# Tuning a nanobody against the UPF0342 protein CN497_20185

The target was the UPF0342 protein CN497_20185, from Bacillaceae: MDVNLYNMTHDFERVLRRSNEFKSLKNIYREVNADPETKKLFNKFHNLQIELQNKQMTGQKIMRDEIEEVQKIGEVVQKNEIIVRLTEAEQRMNILIMELSKIITKPLQELYGKFEER

The starting binder was a nanobody (VHH): EVQLVESGGGVVQPGRSLRLSCAASGFTLKNYIMHWVRQAPGKGLEWIGNILNEENIEYNPSLKSLVTISRDDSTNTLYLQMNSLRAEDTAIYYCARGGYSFDSGYPLFFGGYWGKGTLVTVSS

Here is the predicted structure of the unmutated complex.
Amino acid sequence: MDVNLYNMTHDFERVLRRSNEFKSLKNIYREVNADPETKKLFNKFHNLQIELQNKQMTGQKIMRDEIEEVQKIGEVVQKNEIIVRLTEAEQRMNILIMELSKIITKPLQELYGKFEER
Amino acid sequence: EVQLVESGGGVVQPGRSLRLSCAASGFTLKNYIMHWVRQAPGKGLEWIGNILNEENIEYNPSLKSLVTISRDDSTNTLYLQMNSLRAEDTAIYYCARGGYSFDSGYPLFFGGYWGKGTLVTVSS
């Protein structure tokens, strides 16, 4: 019996698209895009977070006032019910994907974990 | 409404241990990926590690032998245990609620919700 990992993965994609987690996320994104002020606020917050993430990944310094700017925008964002619901849905999806990734990669972690630096 | 308050910092001698706390309010810790990050004077931010649950904890490889992340779900509190502290561990330590942007495909480990930090000074 042939095992086709790619066919199994495509089946997983179909199941994921029908999951409550994905349906919730899709509906909330529609709400964000339907409200111009919410969309503008979300995009500003999102772009600043990406900018800071890129600086961290490339070894650039992130100054305290840049961190404070993210915090100030986050305070505004947490008062927007639509963005708060989006953030919570994104986090549930992120946790799901990370847990599934751990399951998928477990054989490799078991094989190579014996050579882990002490 | 969402708040993260770090505590437990202070002046400590080299070689000692210190446990930092992060009290969370406005959300349930176990439903989110949580991070510890630090910033030494004049340096960029350094990621220490994260926790999803007891079986899914990741550490910065350079710090792995020196730190332990844990949480207490009954008190909604995140912890960072630091051992064998050195002068180079002097920094402001922050906890942060993790994020991810699925429309861009980039992980956002800062998340936009993080505390004001607690200062740890390692000095003889």

Residues are numbered sequentially along each chain, without an antibody numbering scheme. The site was mostly helical. The binder's CDR1 and CDR2 loops lay against target Q91, I95, M98 and K102, while its long CDR3 reached from target E90, M93 and N94 across to Q49, L52, Q53 and Q56. The framework also took part, with binder L45 and W114 together covering target I62, I67 and Q71.

Nothing was measured in a laboratory: the structures were computed, and each effect was judged from the predicted interface. Every mutant was built on, and compared with, the best design so far, called the template.

(1) Y32F+D103I changed binder Y32, which rested on target Q91, and binder D103, which grazed target H46. Predicted binding was about the same, and the starting design remained the template. F32 still rested on Q91, suggesting that this contact did not need the tyrosine hydroxyl. I103 sat more fully against H46, without evident benefit.

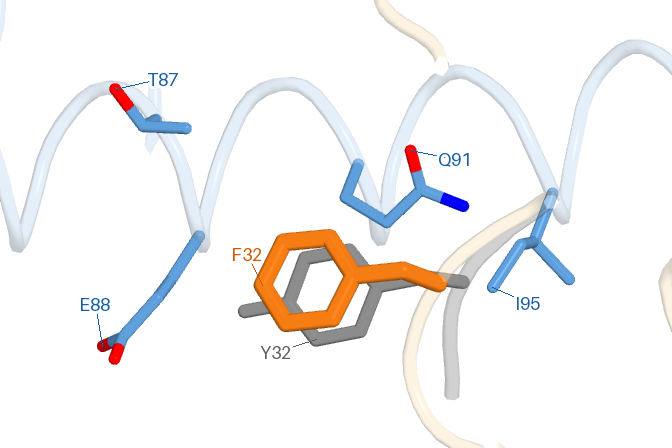
Y32F beside target T87, E88, Q91 and I95, with the old side chain in gray, the new one in orange and target residues in blue. Dashes in these pictures mark polar contacts in a single prediction; the description keeps to bonds found in a majority of the models.

(2) N31G+Y32L altered two CDR1 neighbors: N31, which brushed target Q91 and I95, and Y32, which lay on Q91. The predicted effect was neutral, so neither swap was kept. Leucine preserved the contact with target Q91 and glycine skimmed only I95, while contacts with target Q71, Q78 and N94 dropped away elsewhere. An aromatic ring seemed unnecessary at binder position 32.

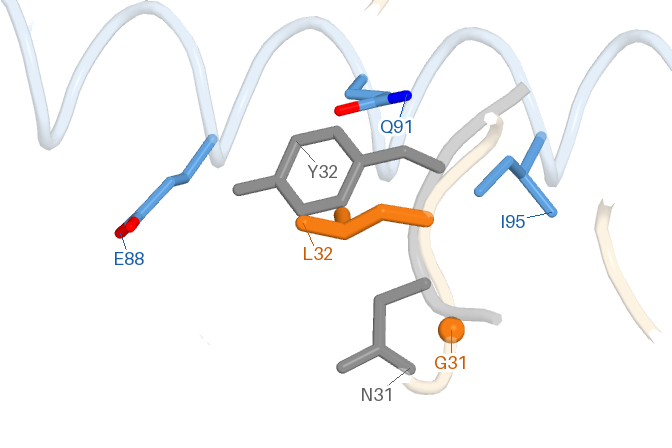
N31G+Y32L with target E88, Q91 and I95.

(3) I33V+D103E shortened binder I33, which sat against target M98, and lengthened binder D103, at the edge of target H46. Predicted binding hardly moved, and the template stayed. Valine still reached M98 and glutamate still only grazed H46, so these conservative swaps apparently offered the target nothing new.

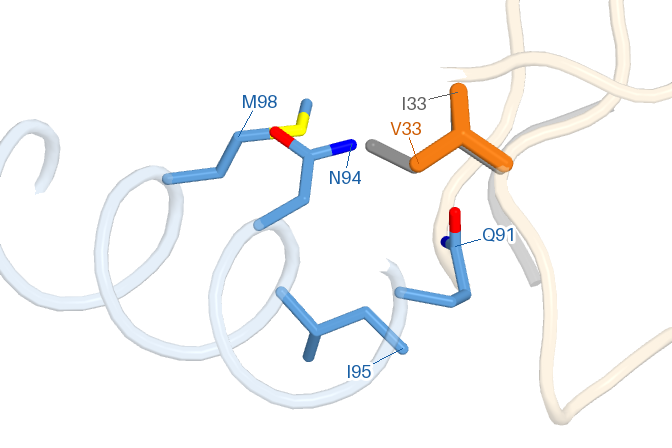
I33V among target Q91, N94, I95 and M98.

(4) N56I+S101D replaced binder N56, which leaned on target K102, and binder S101, which scarcely reached target H46. Predicted binding was stronger, and this mutant became the template. I56 lay against target E99, while D101 hydrogen-bonded to target H46 and pressed against both H46 and I50. A carboxylate is a good partner for histidine, and isoleucine can cover the carbon stem of glutamate, so either swap or both could have helped.

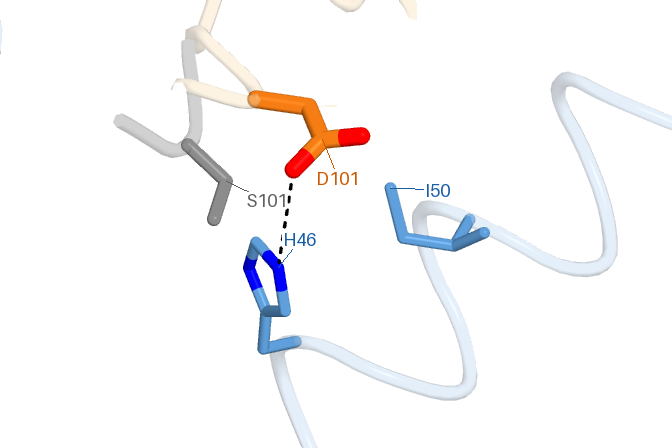
S101D with target H46 and I50.

(5) I56V+G111Y trimmed binder I56, which contacted target E99, and enlarged binder G111, which lightly touched target F45 and Q49. The result was a predicted loss, and both swaps were dropped. The mutant could not be placed reliably on the target, leaving its contacts unknown. Crowding by a tyrosine in place of glycine was plausible, but the valine may also have contributed.

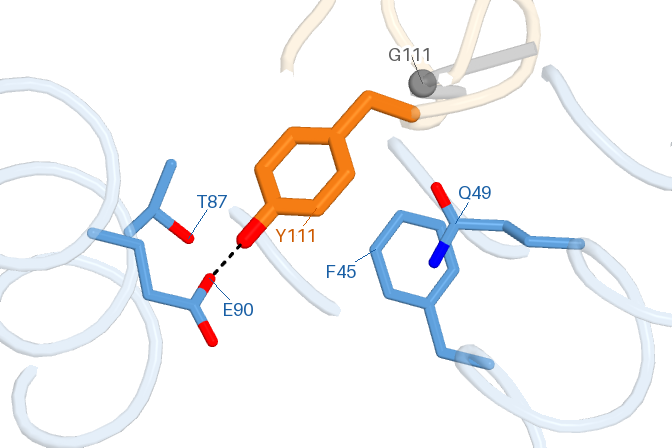
G111Y with target F45, Q49, T87 and E90.

(6) F110D put an acid in place of a binder ring that lay across target L52, Q53, Q56 and I62. Predicted binding was essentially unchanged, and the template kept F110. Those contacts gave way to a backbone hydrogen bond with target Q49, and binder W114 lost its packing against target Q71. The contacts did not explain why so much packing could go at so little cost.

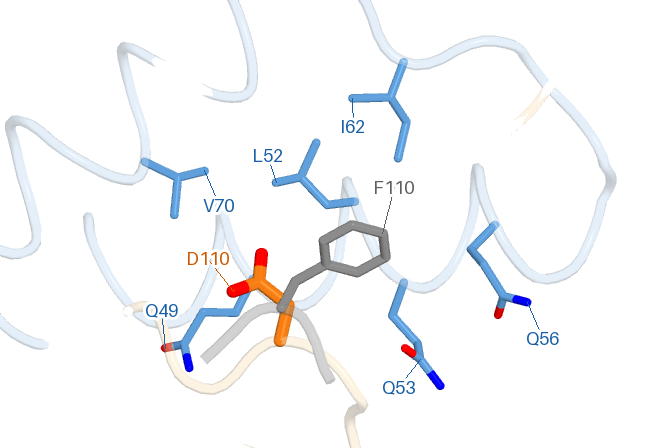
F110D among target Q49, L52, Q53, Q56 and I62.

(7) L108N+F109P changed two hydrophobic CDR3 residues, L108 against target I50 and Q53, and F109 against target Q53 and Q56. The pair brought a predicted gain and entered the template. N108 kept only Q53, P109 had no consistent partner, and binder P107 lost a backbone hydrogen bond to Q53. Farther away, binder I33 and G98 gained backbone hydrogen bonds to target Q91. Proline restricts the backbone and asparagine suits turns, so the pair may have reshaped the loop and improved how the binder sat.

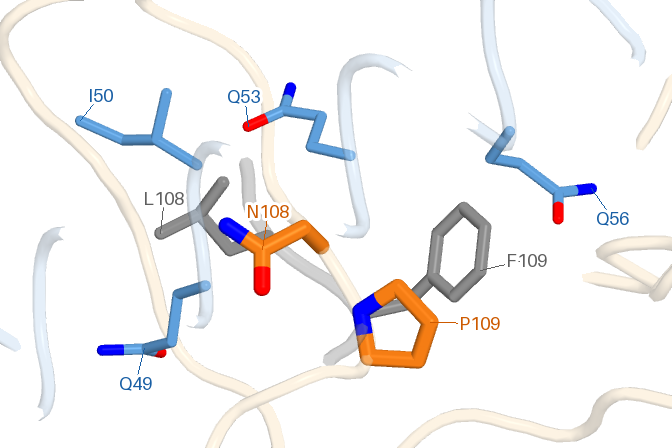
L108N+F109P with target Q49, I50, Q53 and Q56.

(8) G112L added a branched side chain where the binder's glycine had skimmed target F45, V70, Q71 and G74. Predicted binding was far weaker, and the swap was discarded. No dependable bound arrangement emerged. Leucine was probably too bulky for this close approach to the target, or ill suited to the loop's shape.

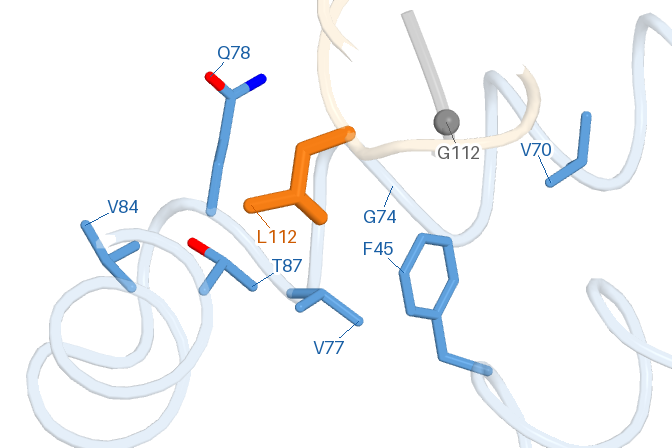
G112L with target F45, V70, G74, V77, Q78, V84 and T87.

(9) E55D shortened a CDR2 acid that just reached target K102. There was no appreciable predicted change, and the template kept E55. Aspartate made a backbone hydrogen bond with K102, but it carried the same charge, and the added bond seemed to count for little.

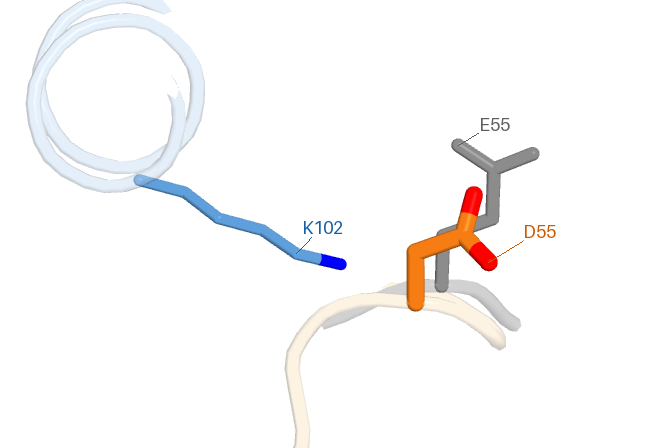
E55D beside target K102.

(10) G99T+G112P replaced two binder glycines: G99, in slight contact with target Q49, and G112, close to target F45, V70, Q71 and G74. The predicted effect was negative, so the template stood. T99 brushed target Q49, E90 and Q91, and P112 settled against F45 and G74. Binder I56 and F110 gained contacts, but binder Y113 lost its hold on target G74 and binder V2 its backbone hydrogen bond to target Q78. Either swap could have strained the loop, and this mutant alone could not separate them.

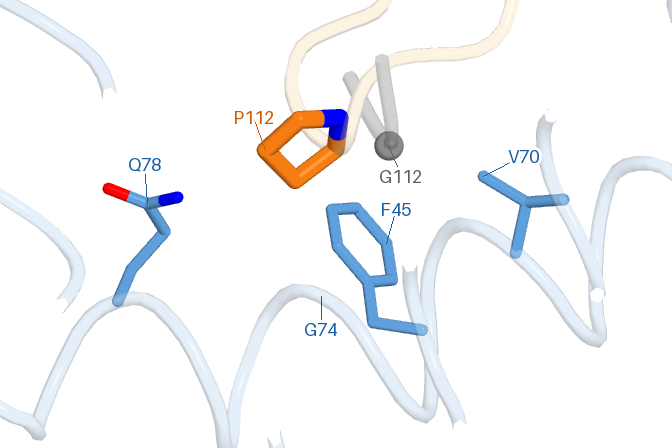
G112P with target F45, V70, G74 and Q78.

(11) G99E changed only the binder glycine that grazed target Q49. It was predicted to weaken binding and was not kept. The new carboxylate lay near target E90, and binder I33 lost its backbone hydrogen bond to target Q91, although binder N108 gained a bond to the backbone of target Q49. Repulsion between the acids was a likely cause. Limited room could also have mattered, which would fit the earlier mutant containing T99.

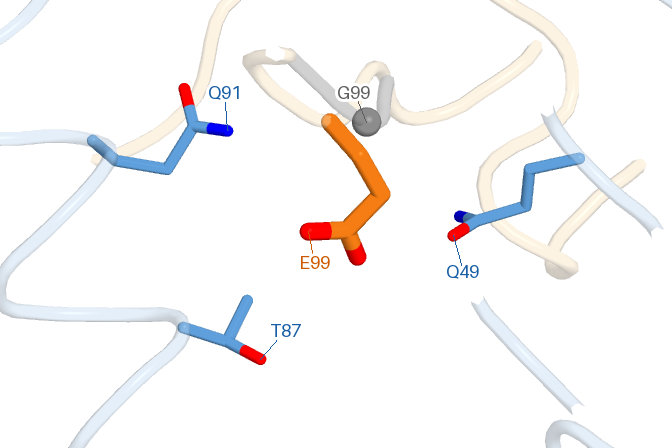
G99E with target Q49, T87 and Q91.

(12) E55G+Y106I altered two loosely engaged binder residues, E55 near target K102 and Y106 near target Q53. Predicted binding stayed level, and neither swap was carried forward. G55 formed a backbone hydrogen bond with K102, while I106 formed one with Q53 and rested on target M57. As with E55D, extra contacts at these positions appeared to add little.

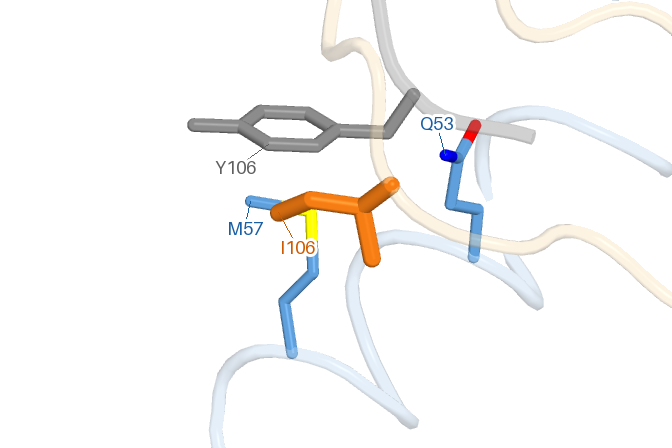
Y106I beside target Q53 and M57.

(13) F102T+F110Q exchanged two binder rings for polar side chains. F102 had rested on target E90, and F110 on target Q49, L52, Q53, Q56 and I62. The predicted loss was large, and the template kept both rings. The modelled placement was too uncertain to read contacts from. Since F110D had been tolerated, suspicion fell on losing F102 or both rings together, although that earlier swap used a different side chain and template.

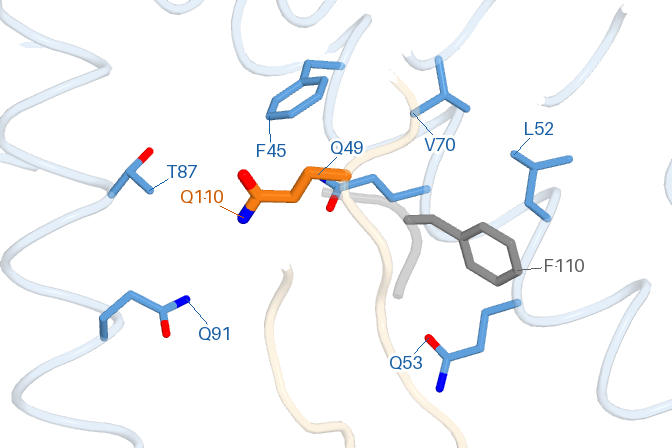
F110Q, with the mutant laid onto the template's pose, among target F45, Q49, L52, Q53 and V70.

(14) Y100R introduced a positive charge where the binder's tyrosine lay on target N94. This single swap was predicted to strengthen binding and joined the template. Arginine formed a salt bridge with target E90 and a hydrogen bond with target H46, packing against both. Backbone hydrogen bonds also appeared from binder D101 and F102 to target N94, and from binder Y106 to target Q53. Charge pairing probably helped, mirroring the predicted loss when an acid approached E90.

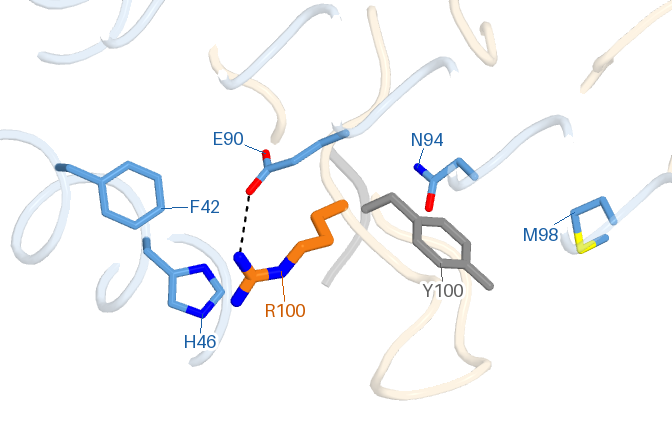
Y100R with target F42, H46, E90, N94 and M98.

(15) Y32S+G112P shrank binder Y32, which lay on target Q91, and again replaced binder G112, which skimmed target F45, V70, Q71 and G74. The predicted effect was positive, and both swaps passed into the template. S32 only brushed target Q91 and I95, whereas P112 nestled against target F45, G74 and T87, with a backbone hydrogen bond to Q78. Framework Q39 gained contacts with target R64 and I67, and framework L45 a backbone hydrogen bond with target I62. Binder V2 let go of target Q78, and binder R100 of target H46. Compact proline may have fitted where leucine could not. The contrast with mutant 10 could reflect dropping G99T, adding Y32S or having R100 present, so proline could not take sole credit.

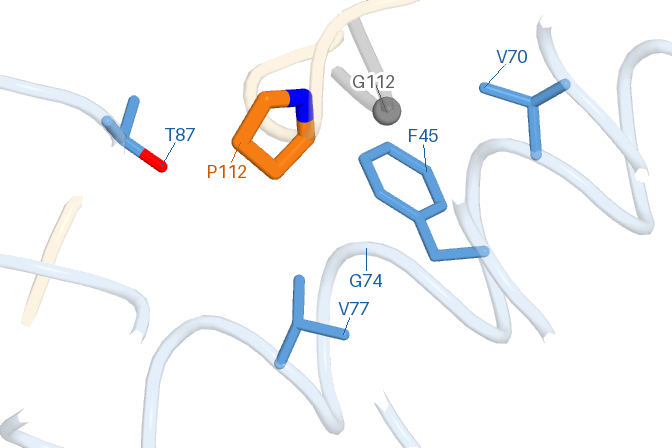
G112P with target F45, V70, G74, V77 and T87.

(16) R97E reversed the charge of a binder arginine that formed a salt bridge with target E88 and lay against target Q91. Predicted binding was weaker, and R97 was retained. Glutamate still touched Q91, but the salt bridge was gone. Elsewhere, binder D101 gained a contact with target Q53 and binder Q39 lost one with target I67. The missing charge pair was the simplest explanation.

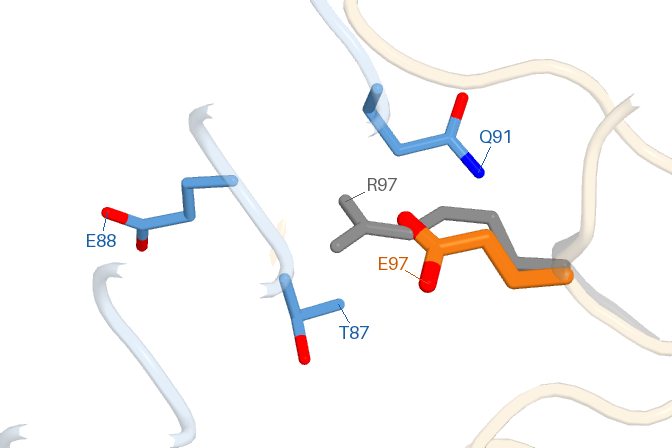
R97E with target T87, E88 and Q91.

The best design was mutant 15, which carried Y32S+N56I+Y100R+S101D+L108N+F109P+G112P relative to the start. Its predicted binding was far stronger than the starting nanobody's, and its interface was modelled with confidence.

Its sequence was: EVQLVESGGGVVQPGRSLRLSCAASGFTLKNSIMHWVRQAPGKGLEWIGNILNEEIIEYNPSLKSLVTISRDDSTNTLYLQMNSLRAEDTAIYYCARGGRDFDSGYPNPFGPYWGKGTLVTVSS

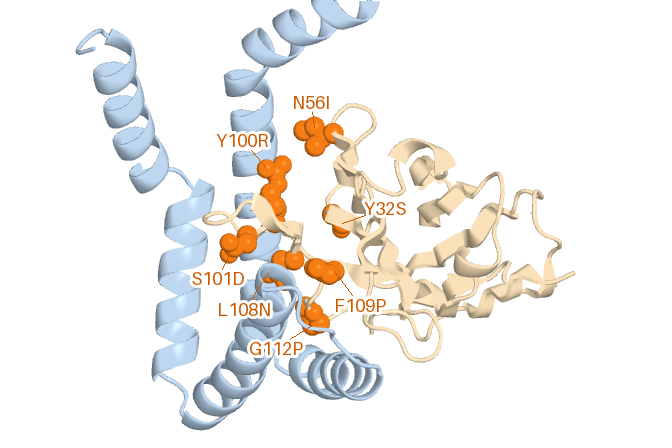
The whole final complex, with the target in pale blue, the binder in pale orange and the side chains that differ from the start as orange spheres.

The predictions favored positive charge facing target E88 and E90, supplied by arginine at binder positions 97 and 100. Single swaps supported both choices, although in the final model R100 mainly engaged target N94 and M98, so its benefit may have gone beyond charge. Hydrophobic side chains carried much of the remaining interface: binder I33, L52 and I56 around target M98, binder F102 against target M93 and I97, and framework L45, Y94 and W114 around target I67.

Within CDR3, the predictions favored glycine at 99 and 111, along with D101, N108, P109 and a compact P112, though most of that evidence came from paired swaps. Binder positions 31, 32, 55, 103 and 106 tolerated the changes tried. The predictions argued against acids at binder 97 or 99, a bulky side chain at 112 and possibly 111, and making both 102 and 110 polar at once.